# Recognizing a loop-built surface on a 3D domain protein

A surface made of loops rich in glycine and proline offers a binder few large side chains to grip. A partner must work with exposed backbone, small nonpolar patches and scattered polar groups. Such was the problem posed by this site on a 3D domain-containing protein from Candidatus Epulonipiscium sp. Every structure and binding verdict here came from computation, not experiment.

Target sequence: MVSSQITGEKLIQEAQNKIIERGTKSKNEIDGYTYAKALNVKATGYTPYDPGCNGITATGTQAKKGVIAVDPNVIPLGTKVYIPGYGKAVAEDVGGAIKGNKIDLCYTSKAEAYGWGVRNVTVYILND

Starting minibinder, 69 residues: SIKIKFLNYLFEIEEHKKNGLLIYLYKLVKEKDGKYGYRHFKARVFKTYDELFKWQLKQKKEIIKEALQ

Co-folded model of the target and the binder:
Amino acid sequence: MVSSQITGEKLIQEAQNKIIERGTKSKNEIDGYTYAKALNVKATGYTPYDPGCNGITATGTQAKKGVIAVDPNVIPLGTKVYIPGYGKAVAEDVGGAIKGNKIDLCYTSKAEAYGWGVRNVTVYILND
Amino acid sequence: SIKIKFLNYLFEIEEHKKNGLLIYLYKLVKEKDGKYGYRHFKARVFKTYDELFKWQLKQKKEIIKEALQ
């Protein structure tokens, strides 16, 4: 009787501690990622295989899904981000038309890029 | 930024304190309205001008090869 009552009180306290811990952690979390800040941008889609493209990003890596083109004055090259609806990404590329609060999402197929279209999204700058 | 025309292409070089030396290559194309404009073609970032100029020279050689075909 006393043993089971003491055990129950401990479990309640542990659950309350977990709730408090979750509350203090949730301020800068999205879909299981922690982030430093968020930016609202206009996002388009592209493929590295448009006529004249060579499939190499500005940083010299292979362009593939998970690469984004950015304005480096807004999002430095190498920055890791999370974009709901696209996934985790890295700022590896640039484009002459990608300036300010605008990004371009790399896809490996035109169907995917066109299916994205043009959307306003939040870019979450992930913690290092 | 520094802009340098080469045949039907344009190089643009930007210095960035954090990102390094950024070079864009644009290709002159006919737009939907029938007017000509420069469209993004390639870009790279380098730490030194030596690396940047080597890459630029490589692009010029490829452009010349294309023009001779």

Each mutant was compared with the parent sequence, meaning the best design up to that point.

## The strand beside target A58

As far as predicted binding went, V45L, in the binder's fourth strand, was neutral, and the parent was retained. Leucine kept valine's backbone-to-backbone hydrogen bond with target A58 but lost its packing against target T59 and L77, while binder N19, K42 and R44 also shed contacts. The even result suggested that the main-chain bond mattered more than the exact side-chain fit.

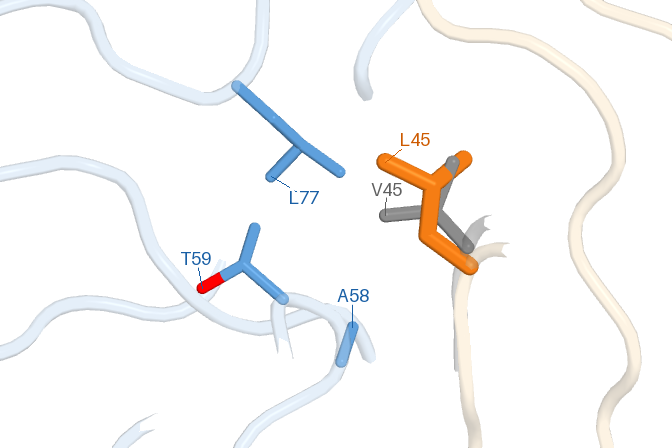
V45L beside target A58, T59 and L77, with the old side chain gray, the new one orange and target residues blue. Each close-up shows one of several predicted models, with close polar atoms joined by dashes; the description keeps to bonds found in a majority of the models.

The neighboring R44V mutant was set against the parent, and its predicted binding was far inferior. Arginine had hydrogen-bonded to the backbone of target A58 and lain against A58 and G60; with valine, no reliable binding mode emerged. A short hydrocarbon presumably could replace neither arginine's reach nor its hydrogen-bond donors.

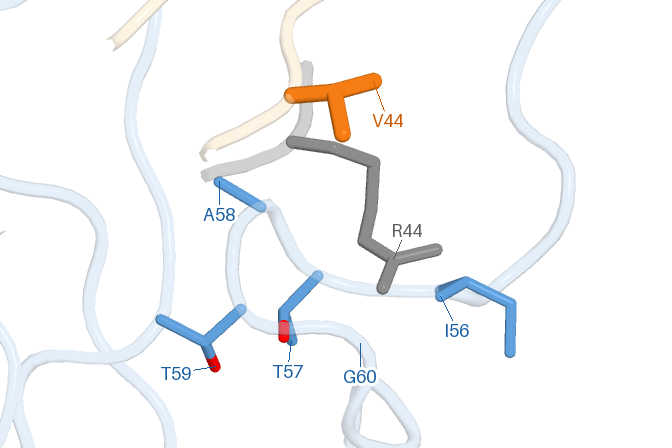
R44V beside target T57, A58, T59 and G60.

F41A, A43L and R44M, all in the same strand, together brought a large predicted regression. Binder F41 had rested on target G52, and A43 had grazed target T57, A58 and V94. The mutant could not be placed with confidence. Loss of the arginine was a plausible cause, though the smaller residue at 41 or the bulkier one at 43 may have contributed.

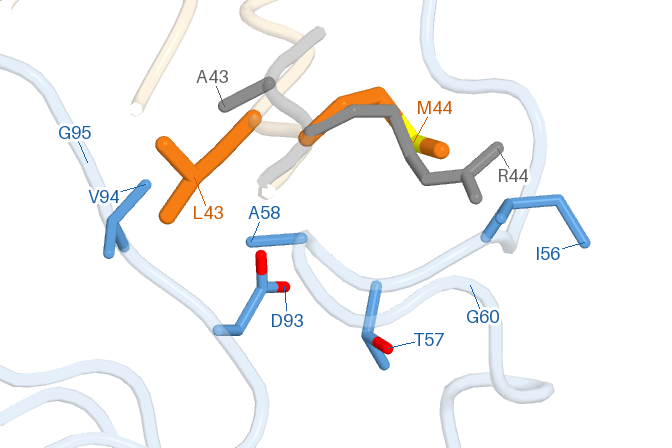
A43L and R44M, laid onto the parent's pose, near target T57, A58, G60 and V94.

For modelled binding, combining Y26Q, A43S and R44K was strongly detrimental. Binder Y26, in the third strand, had covered target G96, a side-chain-free surface well suited to a flat ring. The mutant's placement was uncertain. Lysine preserved the charge at 44 without arginine's planar guanidinium group, but the accompanying mutations prevented a clean test of that difference.

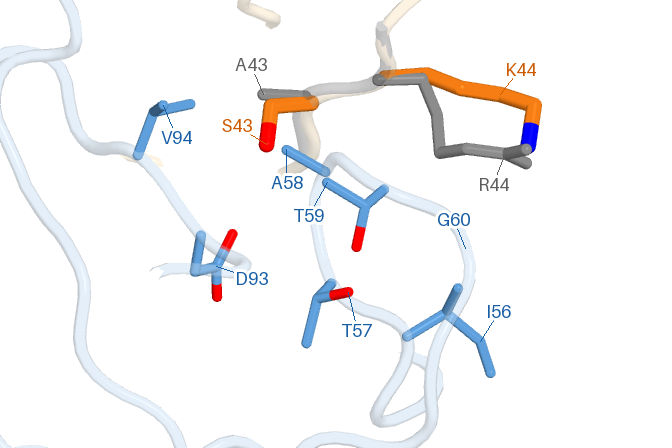
A43S and R44K near target T57, A58, G60 and V94.

## Around target V94 and K99

E14I, in the binder's second strand, was predicted to bind less well than the parent. Glutamate had made only glancing contact with target K99, yet the isoleucine mutant had no dependable pose. A negative charge near that lysine may have counted for more than the slight contact implied.

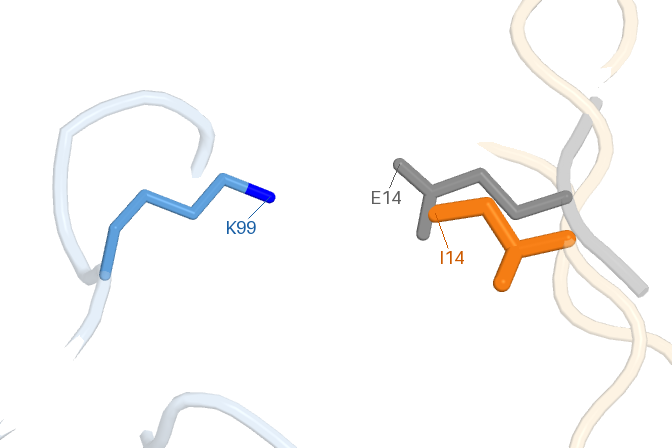
E14I near target K99.

The triple mutant L22K, F41H and R44I marked a steep computed decline. Binder L22, in the third strand, had packed against target V94. This mutant put a charge there, altered the ring over target G52 and removed the arginine beside target A58. No credible pose resulted, and the blame could not be divided.

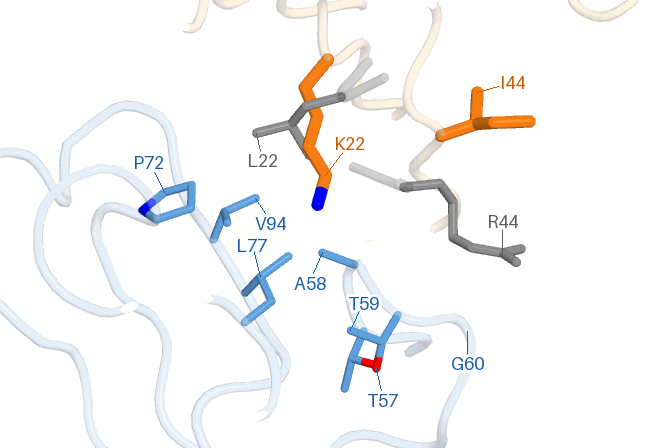
R44I and L22K among target A58, G60, L77 and V94.

On its own, L22Q was highly detrimental to predicted binding. The leucine's contact with target V94 gave way to an unresolved binding mode. Since even an uncharged polar replacement fared badly, the position appeared to need hydrocarbon against the valine.

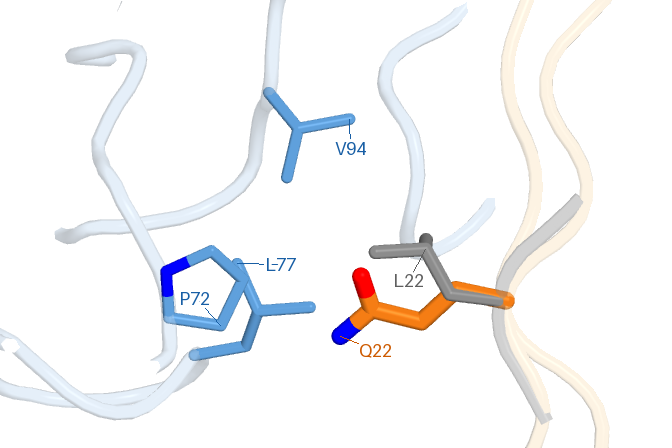
L22Q, laid onto the parent's pose, near target P72, L77 and V94.

## The target loop from P51 to N54

A mutant carrying L21Y, F41Q and E51K was compared with the parent and proved far inferior in the model. Binder L21, in the third strand, and E51, in the helix, had made no persistent target contact; only F41 had, with target G52. The new complex was too uncertain for contacts to explain the decline.

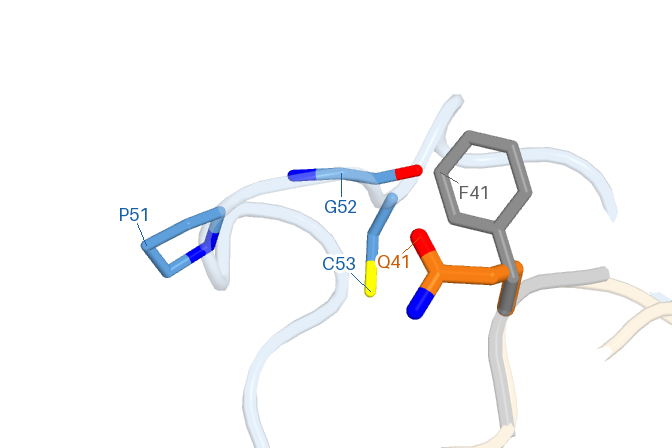
F41Q, laid onto the parent's pose, beside target P51, G52 and C53.

F41Q alone was a predicted improvement and became the parent. Where phenylalanine had packed on target G52, glutamine merely brushed target P51, G52 and C53. The contacts did not explain the gain, although a flexible amide may have suited this loop's exposed backbone. Evidently F41Q by itself did not account for the preceding loss.

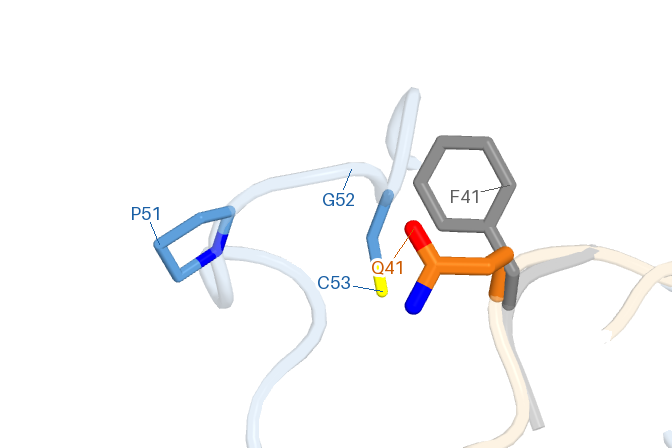
F41Q beside target P51, G52 and C53.

In predicted binding, E14K, K42R and R44M together were severely detrimental. In the new parent, binder E14 formed a salt bridge with target K99, K42 lay against target N54, and R44 still bonded to target A58. No trustworthy pose was found for the mutant. Charge reversal opposite K99 and loss of the arginine at 44 were both likely liabilities.

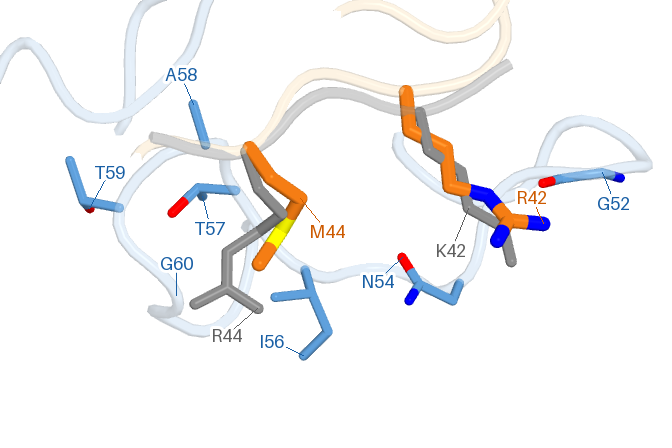
R44M and K42R, laid onto the parent's pose, near target G52, N54, A58 and G60.

Tested alone, K42R showed superior predicted binding and was carried forward. Lysine's packing against target N54 was exchanged for a hydrogen bond to the backbone of target G52. The charge was unchanged, so arginine's extra reach and donor groups probably supplied the advantage.

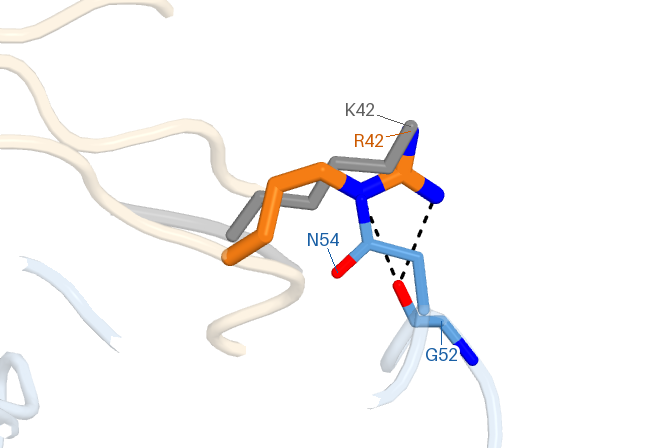
K42R beside target G52 and N54.

## From target P72 across to K99

N19Y, in the binder's third strand, was a predicted step down from the parent. Asparagine had hydrogen-bonded to the backbone of target P72 and L77 and packed on P72. Tyrosine held no lasting contact, suggesting that the larger ring failed to settle there in this sequence.

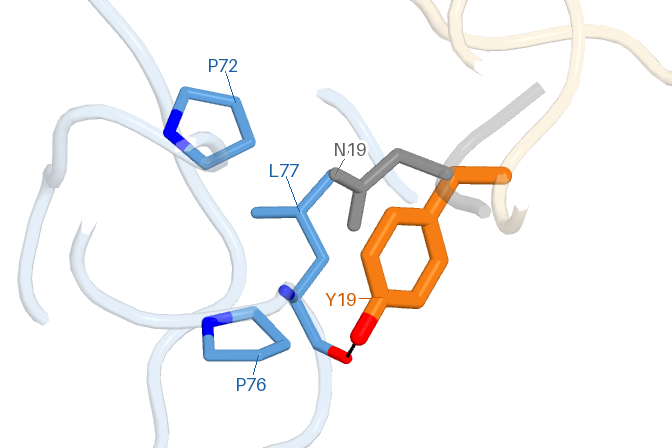
N19Y near target P72, P76 and L77.

Where modelled binding was concerned, Y26A, Q41F and R44E were together very damaging. They removed the ring over target G96, restored phenylalanine at target G52 and placed a carboxylate beside target A58, leaving no convincing pose. Glutamate cannot donate hydrogen bonds as arginine does, but any of the mutations could have contributed.

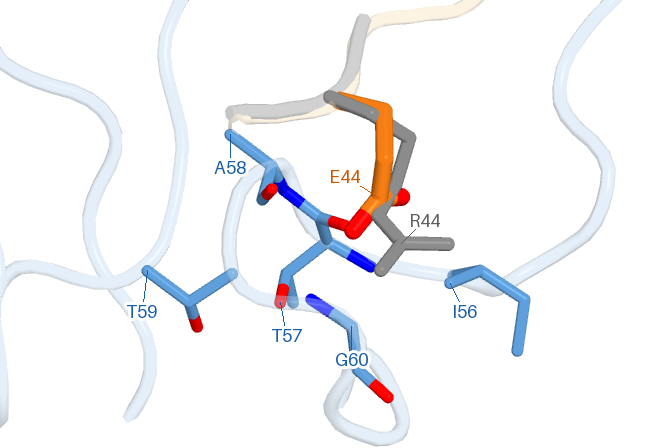
R44E, laid onto the parent's pose, beside target T57, A58, T59 and G60.

The combination of N19Y, H40F and E51K was predicted to bind better than the parent and replaced it. Binder Y19 now packed on target P72, though without asparagine's hydrogen bonds. In the fourth strand, F40 extended histidine's contact with target G95 to G96 as well. Binder K51 stayed clear of the target, and R44 lost its contact with target G60. Broader aromatic cover of the glycines was a reasonable explanation, but H40F was never isolated. Notably, a mutation that had hurt alone was accommodated in company.

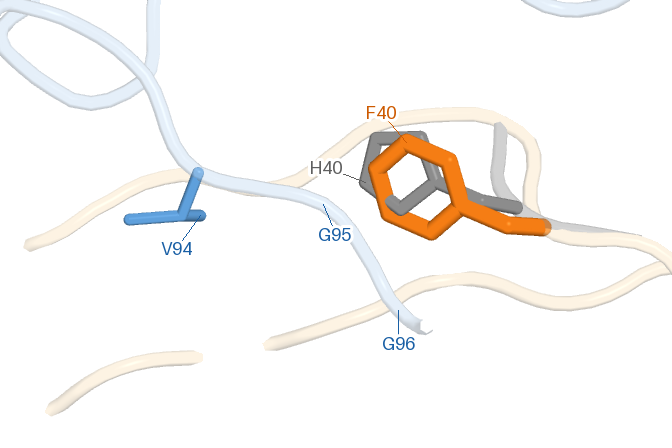
H40F beside target V94, G95 and G96.

E14V produced a large regression in computed binding. Glutamate had only skirted target K99 in this parent, and valine made no sustained contact. Together with the isoleucine and lysine mutants, this pointed to a preference for negative charge at binder position 14.

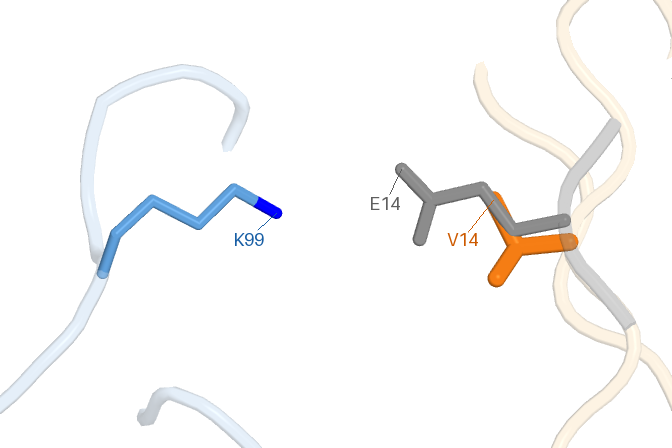
E14V near target K99.

## The margins of the interface

For predicted binding, L21Y with the helix mutations D50K and L52A was beneficial, and this mutant became the parent. None of these binder positions touched the target consistently, before or after. Elsewhere, binder Y19 gained packing and a hydrogen bond to the backbone of target L77, while V45 lost its contact with L77. The effect was presumably indirect, perhaps a shift in how the strands sat, and no single mutation could be credited.

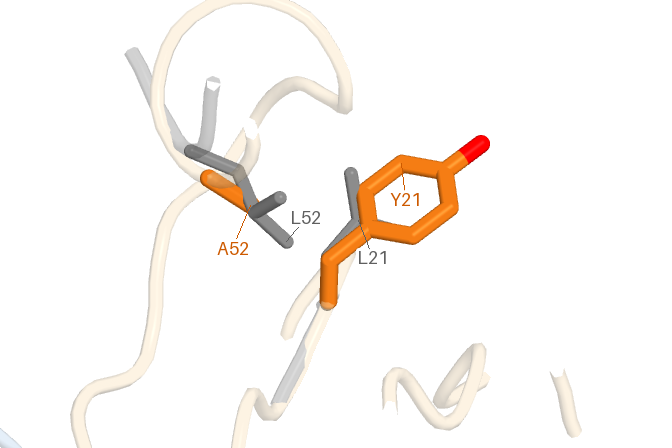
L21Y and L52A, with no target residue close enough to be drawn.

The L7M, K30R and F53L mutant was essentially indistinguishable from the parent in predicted binding and was not adopted. These binder positions, in a loop, the third strand and the helix respectively, lacked stable target contacts in either design, consistent with the unchanged outcome.

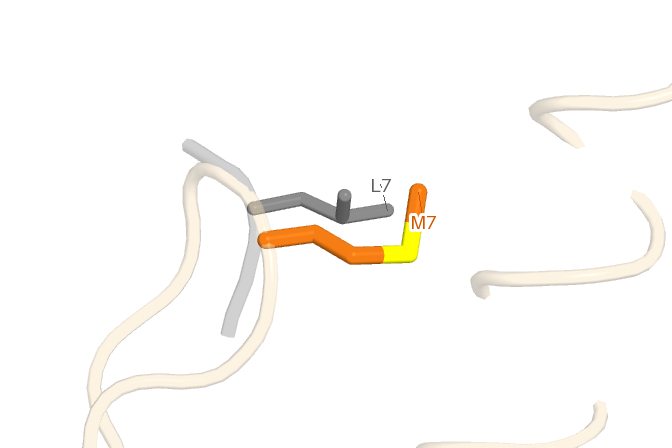
L7M, with no target residue close enough to be drawn.

## The assembled interface

The best design carried N19Y, L21Y, H40F, F41Q, K42R, D50K, E51K and L52A. Its interface was modelled with confidence, and its predicted binding was far better than that of the starting design.

Final sequence: SIKIKFLNYLFEIEEHKKYGYLIYLYKLVKEKDGKYGYRFQRARVFKTYKKAFKWQLKQKKEIIKEALQ

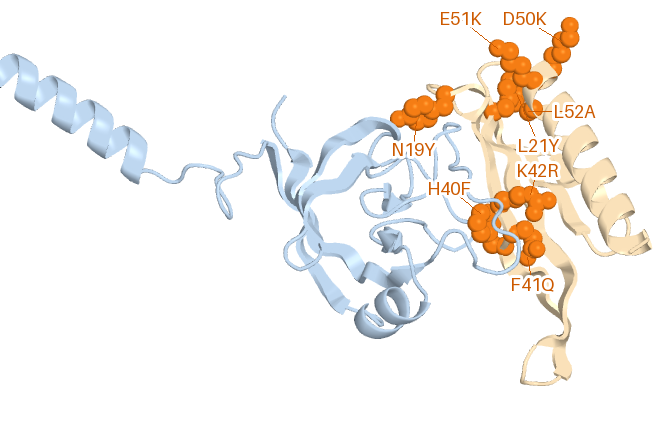
The final complex, with the target pale blue, the binder pale orange and side chains that differ from the start as orange spheres.

The predictions favored a binder that hydrogen-bonded to the target's exposed backbone. Binder R44 and the main chain at 45 engaged target A58, while R42 reached target G52, with glutamine preferred to phenylalanine at 41. Binder Y26 and F40 laid rings over the target's G95–G96 stretch. Binder Y24 packed on target V94 and bonded to K99, and H16 bonded to target N73, although neither was varied. Tyrosine at binder position 19 fitted target P72 and L77 only alongside other mutations.

The predictions also favored keeping leucine at binder position 22 and glutamate at 14, near target K99, even though neither figured among the main contacts of the final model. The changes to avoid were polar residues at 22, nonpolar or positive ones at 14, and replacement of R44, which was accompanied by a large predicted loss every time it was tried.